# Binding a helical face of an XRE family transcriptional regulator

This site poses a problem of mixed chemistry. Its helices expose a run of phenylalanines, interspersed with amides and charged side chains. A binder has to cover the rings without stranding the polar groups that lie between them.

The target, an XRE family transcriptional regulator or one domain of it, has the sequence: MENVGKRLKSLREKYKFSLEEVAKKIKSSAGAISRYENNERKINSESLIGLSNLYNVSPEYILYGIKKDSSNLESSVISFFNNENIDFKEKEELFNKIQNAFFKEKFR

The starting design is an 86-residue minibinder: MSSEKIKEKEEQLKEVKESMKRVDENYQRGLRLAIKRQANGESELSDEEFLKSKREYKALNRFIMNLFRRAIRKLEREIIEEIKKQ

Predicted starting complex, target first:
Amino acid sequence: MENVGKRLKSLREKYKFSLEEVAKKIKSSAGAISRYENNERKINSESLIGLSNLYNVSPEYILYGIKKDSSNLESSVISFFNNENIDFKEKEELFNKIQNAFFKEKFR
Amino acid sequence: MSSEKIKEKEEQLKEVKESMKRVDENYQRGLRLAIKRQANGESELSDEEFLKSKREYKALNRFIMNLFRRAIRKLEREIIEEIKKQ
């Protein structure tokens, strides 16, 4: 319960969504989303599936913190970016390379 | 030295903002090129596949921009705290 609310709030903040935006996208209410994030209400199956799809994470990540491959990649990129021993020029070069690799793969 | 530390952090903040801008510019250039290629029939993608790739490309850039915004907010808070020590 405690970890579920933290993960939901972190995911919403990651995507810069308001409570109202999330509620609208999964056909729920801002009050319900707030209560899930504050661990005041156990998440139901419909909301779990809706939030899983909205945030592009597995239901297992929301419920248990179990990471999938995409979550592991995201964590690695965040860790690299937060490494204070890597200057911002090197960080910039990595992101340009990621963008360019995506472009080559997805815009053929 | 408090004043020297503030100047150092202000320079870091400027550098992060400039890097963020250049990375966003690389995204914007790629997006314009992809749109042009699709419009000219120079793409292997259907219009549906193109729209999906465009959404994913935008999501990637949004993720990257959010990382830069976190770094900027952290530096701004640190500068404010150093000023308050005066």
């Amino acid at each position: 319960m405690e970890n579920v609310g933290k993960r939901l709030k972190s995911l919403r903040e990651k995507y810069k969504f308001s409570l109202e935006e999330v509620a609208k996208k999964i056909k729920s209410s801002a009050g319900a989303i707030s209560r899930y994030e504050n661990n005041e209400r156990k998440i139901n199956s419909e909301s779990l599936i809706g939030l899983s799809n909205l945030y592009n994470v597995s239901p297992e990540y929301i419920l248990y913190g179990i990471k999938k491959d995409s979550s592991n990649l995201e964590s690695s990129v965040i860790s690299f970016f937060n490494n204070e021993n890597i200057d911002f020029k090197e960080k910039e070069e990595l992101f340009n390379k990621i963008q360019n690799a995506f472009f080559k793969e997805k815009f053929r | 030295m408090s004043s020297e530390k503030i100047k150092e952090k202000e320079e870091q903040l400027k550098e992060v903002k400039e890097s963020m801008k250049r990375v966003d510019e690389n995204y914007q250039r790629g997006l314009r090129l992809a749109i042009k290629r699709q419009a000219n029939g120079e793409s292997e993608l259907s219009d549906e596949e193109f729209l999906k790739s465009k959404r994913e490309y935008k999501a990637l850039n949004r993720f990257i921009m959010n990382l830069f915004r976190r770094a900027i907010r952290k530096l701004e808070r640190e500068i404010i705290e150093e000023i308050k020590k005066q």

All structures here are computer models, and all binding effects are predicted from those models rather than measured.

The binder lays two helices, joined by a loop, along a site running from target E74 to the terminal R108. Each round mutates the incumbent, the best design so far. Mutations always refer to binder positions.

## The aromatic patch and the target's tail

Round 1. Following R37→E/E56→G/F68→D, predicted binding is reduced. In the second helix, binder F68 packs against target F81 and F95, whereas aspartate only grazes F95 and brings a charge to a greasy surface. Glycine at 56 gives up packing on target F102 and a salt bridge to K106. E37, in the first helix, gains a salt bridge to target R108, but binder E44 loses its hold on that residue. The lost packing is a plausible cause, though no mutation is isolated.

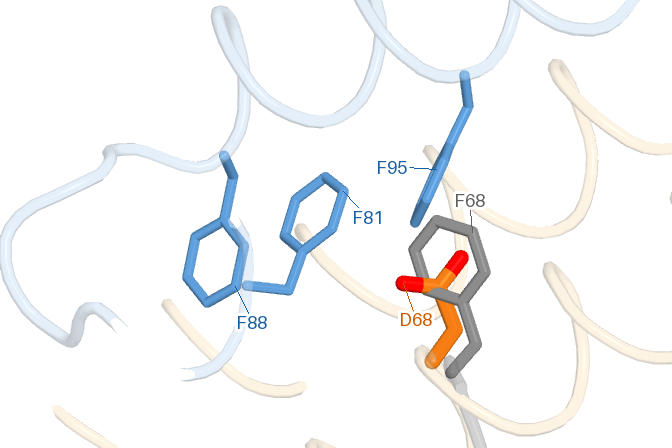
F68→D beside target F81, F88 and F95, with the old side chain gray, the new one orange and target residues blue. These views use one predicted model apiece and draw its polar contacts as dashes; the text follows the consensus of the predictions, so the two can differ.

Round 2. Predicted binding strength for the E44→K variant is level with the incumbent. This loop residue stops packing on target R108, but their backbone-to-backbone hydrogen bond survives. That bond needs no particular side chain, which may explain why a charge reversal is tolerated. E44 stays.

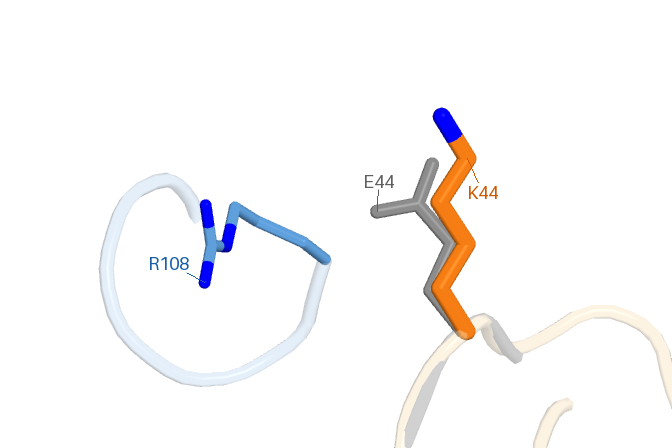
E44→K near target R108, with the old binder laid onto the new pose.

## The first helix and target K89 and E92

Round 3. Following E15→S/R22→G, the binder is expected to bind more tightly. Binder R22 forms a salt bridge with target E92, but also sits close to the like charge of K89. Glycine removes both interactions. S15 brushes target F88, where glutamate had no steady contact, and binder S19 now packs on F88 and hydrogen-bonds to its backbone. Relieved repulsion and a closer fit may both contribute. The pair is carried forward.

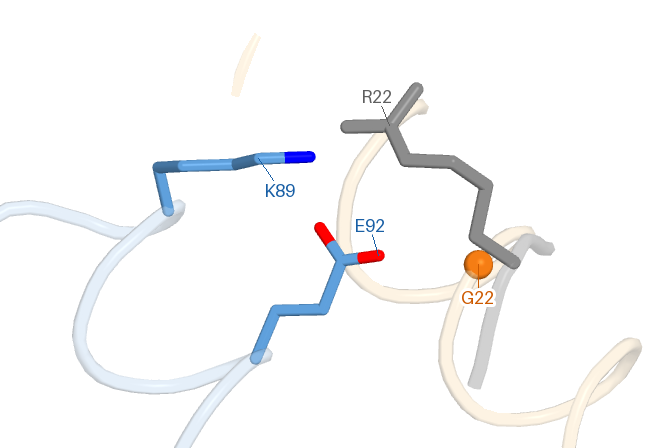
R22→G beside target K89 and E92.

## The loop and its flanking helices

Round 4. With S53→V in place, the binder matches the incumbent in predicted binding. Serine, in the second helix, hydrogen-bonds to the backbone of target K106 and packs on K106 and F107. Valine gives up the bond but adds packing on F102, apparently an even trade. S53 stays.

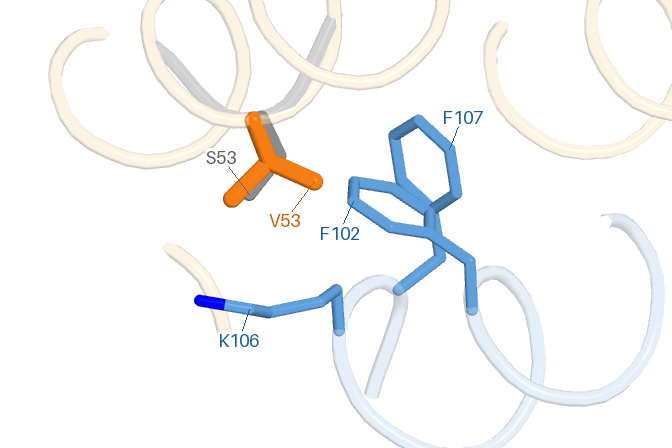
S53→V among target F102, K106 and F107, with the old binder laid onto the new pose.

Round 5. Following Y27→F/A34→L/L45→M, modelled binding is reduced. Each replacement keeps the same target partners: 27 grazes Q99, 34 packs on F103 and F107, and 45 packs on F107. However, binder S43 and E44 lose their hydrogen bonds to target R108. Extra bulk at 34 may push the target's tail away from the loop.

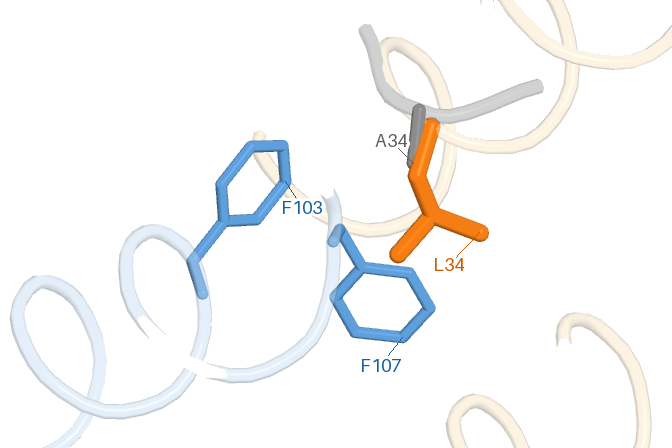
A34→L against target F103 and F107.

## The central amides and the periphery

Round 6. Predicted binding for the V23→H/N26→S variant is far weaker than for the incumbent. In the first helix, V23 packs on target E92 and F95, while N26 hydrogen-bonds to Q99 and N100. Histidine makes its own bonds to target N96 and Q99, but the short serine barely reaches the amides. Binder N61 also loses its bond to Q99, and L60 its packing on I98. The new bonds seem to come at the expense of the surrounding fit.

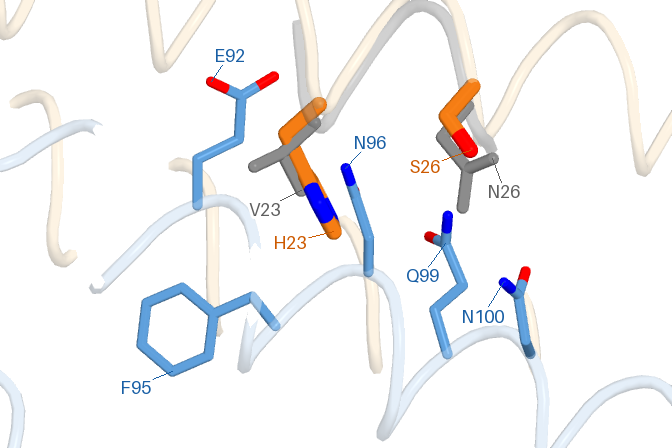
V23→H/N26→S facing target E92, F95, N96, Q99 and N100.

Round 7. Following E48→A, the binder is expected to bind as tightly as the incumbent. Neither side chain at this second-helix position makes steady contact with the target, so there is probably little to gain or lose. E48 stays.

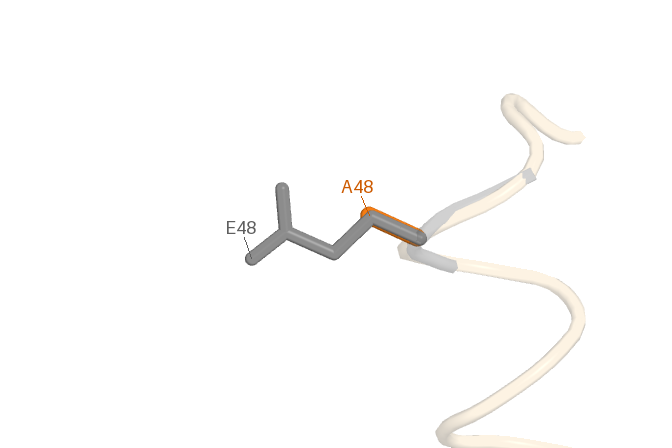
E48→A, with the old binder laid onto the new pose and no target residue close enough to draw.

Round 8. With I64→Q in place, the binder outperforms the incumbent in predicted binding. Isoleucine, in the second helix, packs on target F95 and Q99. Glutamine keeps the F95 packing and hydrogen-bonds to both the F95 backbone and Q99. Backbone hydrogen bonds also appear between target Q99 and binder V23 and Y27, and binder K74 regains a salt bridge to target E84. Glutamine seems to make fuller use of this partly polar spot, and it is carried forward.

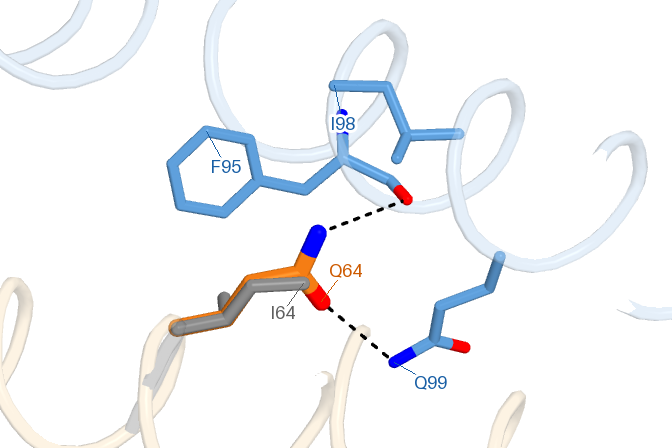
I64→Q beside target F95, I98 and Q99.

## Around target F107 and R108

Round 9. Following E44→N, predicted binding is unaltered. In the current incumbent, E44 also forms a salt bridge with target R108. Asparagine loses it but keeps the packing and the backbone bond, again suggesting that charge matters little here. E44 stays.

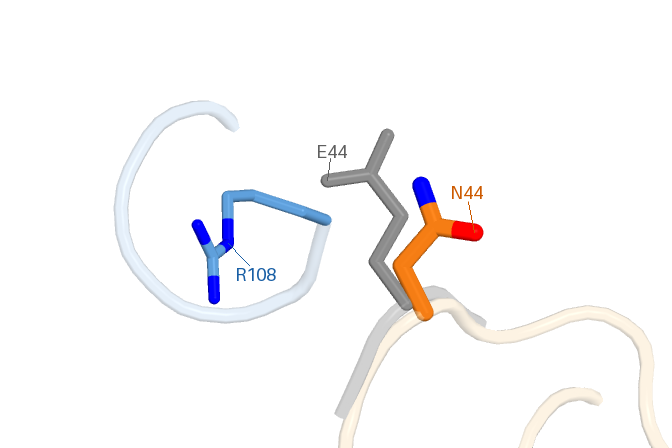
E44→N next to target R108.

Round 10. Computed binding strength for the K54→A variant is level with the incumbent. Both side chains only skim target F107 from the second helix, so the long lysine probably contributes little. K54 stays.

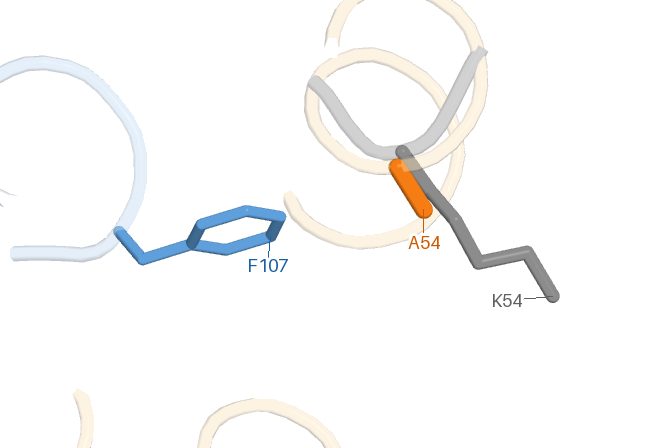
K54→A near target F107.

Round 11. Following S53→V, now on the Q64 background, the binder is expected to hold the target as tightly as the incumbent does. Once more, a hydrogen bond to the target K106 backbone is exchanged for packing on F102. Serine remains.

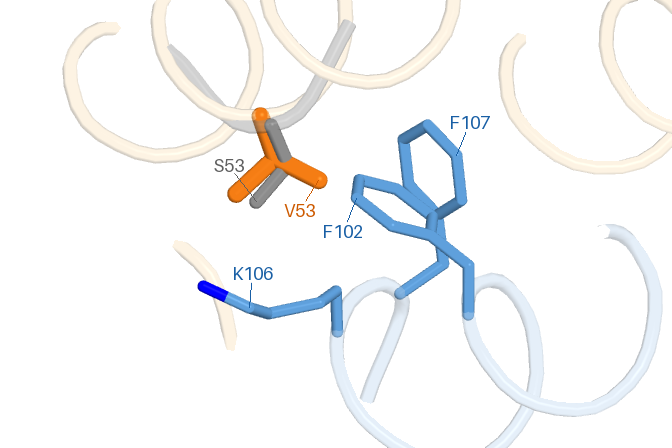
S53→V among target F102, K106 and F107.

## Along the second helix

Round 12. With F50→L/F68→Y in place, the binder matches the incumbent in predicted binding. Leucine still packs on target F107, and tyrosine on F81 and F95. Unlike the earlier aspartate, tyrosine preserves the ring that probably suits position 68. Small gains elsewhere accompany the loss of binder S19's contacts with target E92. Neither mutation is kept.

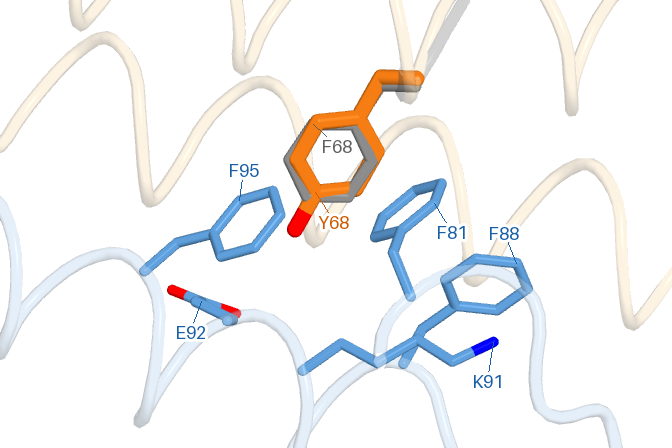
F68→Y among target F81, F88, K91, E92 and F95.

Round 13. Following E56→Y/K74→E, predicted binding is greatly reduced. In the incumbent, binder E56 pairs with target K106, and binder K74 with target E84. The mutations remove both charge pairings and could set two acids against each other. The model cannot place this variant reliably, however, so there are no new contacts to test that explanation.

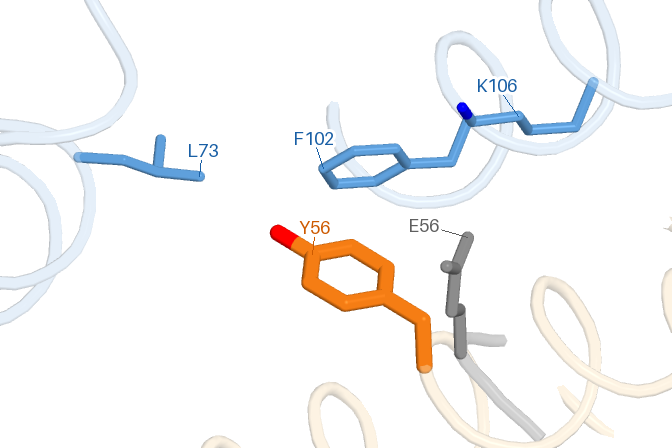
E56→Y with target L73, F102 and K106.

Round 14. Predicted binding for the N26→S/L45→F/L67→P variant is far weaker than for the incumbent. F45 extends the loop's packing from target F107 to K106 and R108, but S26 retains only the bond to Q99. Proline at 67 keeps target F95 and loses F81, while binder F63 slips off target E74 and V77. Proline lacks the backbone NH that a helix needs, so distortion is a likely contributor.

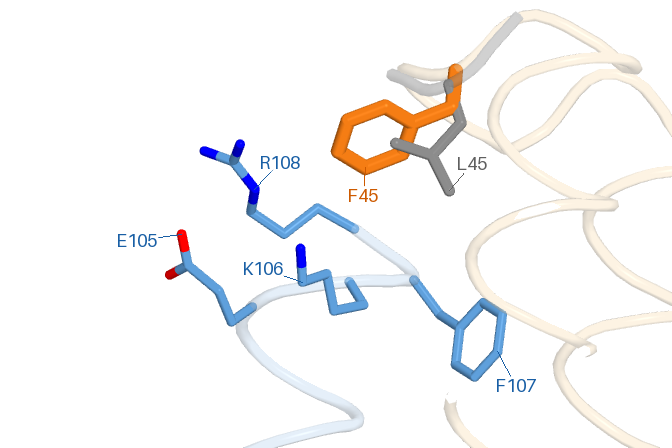
L45→F beside target E105, K106, F107 and R108, with the old binder laid onto the new pose.

## Both helices around target F88 and F95

Round 15. Following V16→A/S53→V/Q64→F, the binder is expected to bind more tightly. F64 gives up glutamine's hydrogen bonds but packs across target F95, I98 and Q99. A16 still touches target F88, and binder F68 and L75 now join it, perhaps because alanine leaves more room. V53 adds packing on target F102. Since that mutation was neutral alone, the gain probably involves 16 or 64. All three are carried forward.

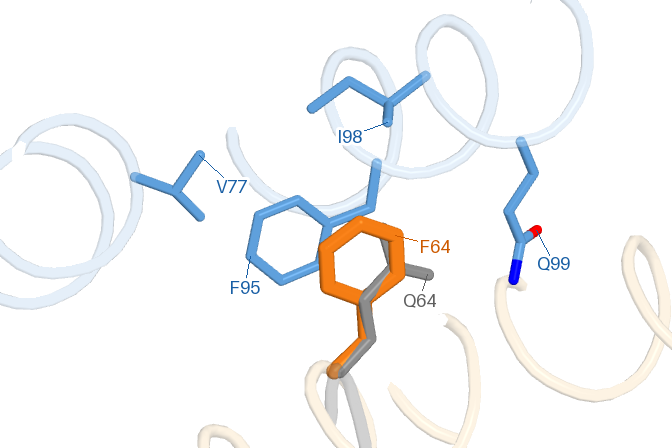
Q64→F among target V77, F95, I98 and Q99.

Round 16. With V23→L/A34→F in place, the binder underperforms the incumbent in predicted binding. L23 keeps target F95 but shifts from E92 toward N96 and Q99. F34 reaches the same target rings as alanine, F103 and F107. Meanwhile binder S15 leaves target F88, and E44 leaves R108. The larger side chains may prop the first helix away from the target.

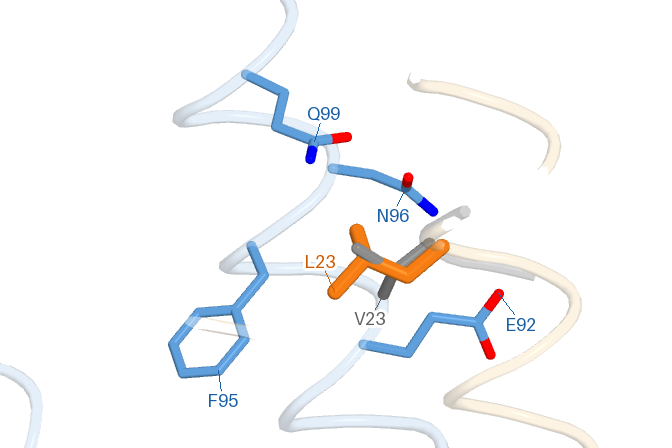
V23→L facing target E92, F95, N96 and Q99.

Round 17. Following S19→F/A34→I/L75→V, modelled binding is greatly reduced. F19 packs widely, on target F80, F81, F88, K91 and E92, but cannot make serine's hydrogen bonds to E92 and the F88 backbone. V75 no longer holds target F88. I34 keeps its partners, while binder L33 loses target F103 and V53 loses F102. The ring at 19 may gain local contact by disturbing the wider fit.

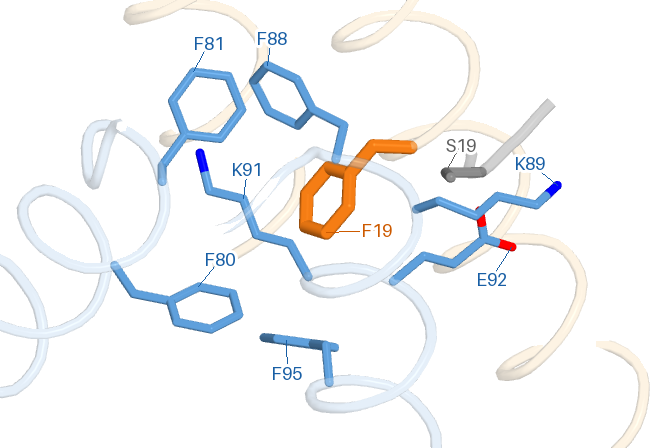
S19→F among target F80, F81, F88, K91 and E92.

Round 18. Predicted binding strength for the S43→E/V53→K/F64→L variant is lower than for the incumbent. L64 no longer reaches target I98, and K53 drops F102. E43 now packs on target F107, but binder L45 loses that ring and E44 loses R108. Thinner hydrophobic packing and a rearranged loop could each be responsible.

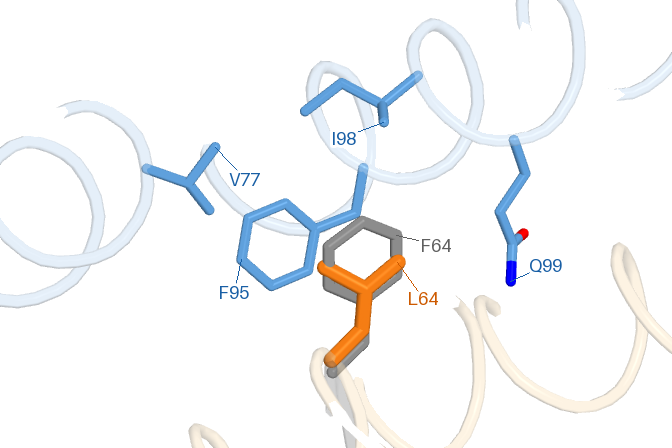
F64→L among target V77, F95, I98 and Q99.

Round 19. Following A16→H/V23→N/E44→P, the binder is expected to bind far less tightly. H16 touches target F88, but binder S15 and L75 lose it. N23 hydrogen-bonds to target N96 and Q99 while binder N61 loses Q99, as happened with histidine at 23. P44 still packs on target R108, but the salt bridge and the backbone bond are gone. Lysine and asparagine both kept that bond, so its loss may contribute.

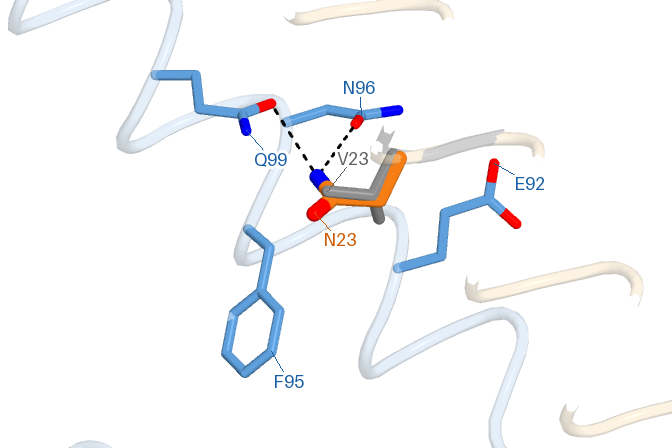
V23→N facing target E92, F95, N96 and Q99.

## The whole interface

The best design comes from round 15. It differs from the start by E15→S/V16→A/R22→G/S53→V/I64→F, has a confidently modelled interface, and is predicted to bind far better.

Its sequence is: MSSEKIKEKEEQLKSAKESMKGVDENYQRGLRLAIKRQANGESELSDEEFLKVKREYKALNRFFMNLFRRAIRKLEREIIEEIKKQ

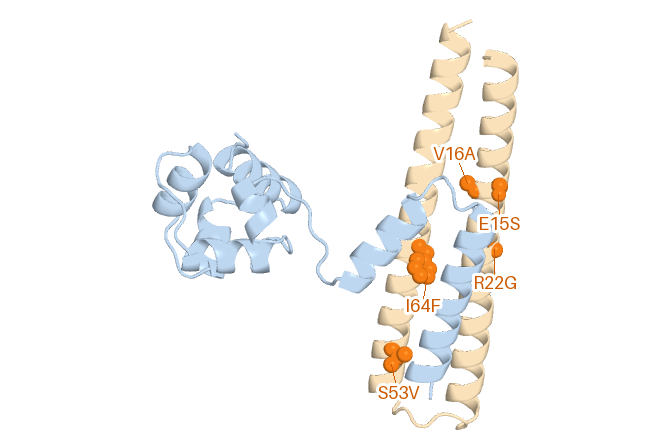
The final complex, with the target pale blue, the binder pale orange and side chains that differ from the start as orange spheres.

The predictions favor a hydrophobic second helix, with binder L60, F63, F64, L67, F68, A71 and L75 covering the target from V77 to F102. Position 68 appears to want an aromatic ring. At 64, glutamine improves on isoleucine, and phenylalanine, which also reaches target I98, belongs to the best combination.

On the first helix, they favor compact residues at 15, 16, 19, 22, 23 and 34, with no positive charge beside target K89. The polar anchors are binder S19 against target F88 and E92, N26 against Q99 and N100, and N61 against Q99. Binder E56 and K74 are best left complementary to target K106 and E84. These preferences come mostly from grouped mutations, so they are tentative.

At the target's tail, the models favor hydrophobic residues at binder 45 and 50 against F107, and an intact backbone bond from 44 to R108. They tolerate the changes tried singly at 44, 48, 53 and 54. They argue against proline at 44 or 67, an acid at 68, and added bulk that wins a local contact while loosening the rest of the interface.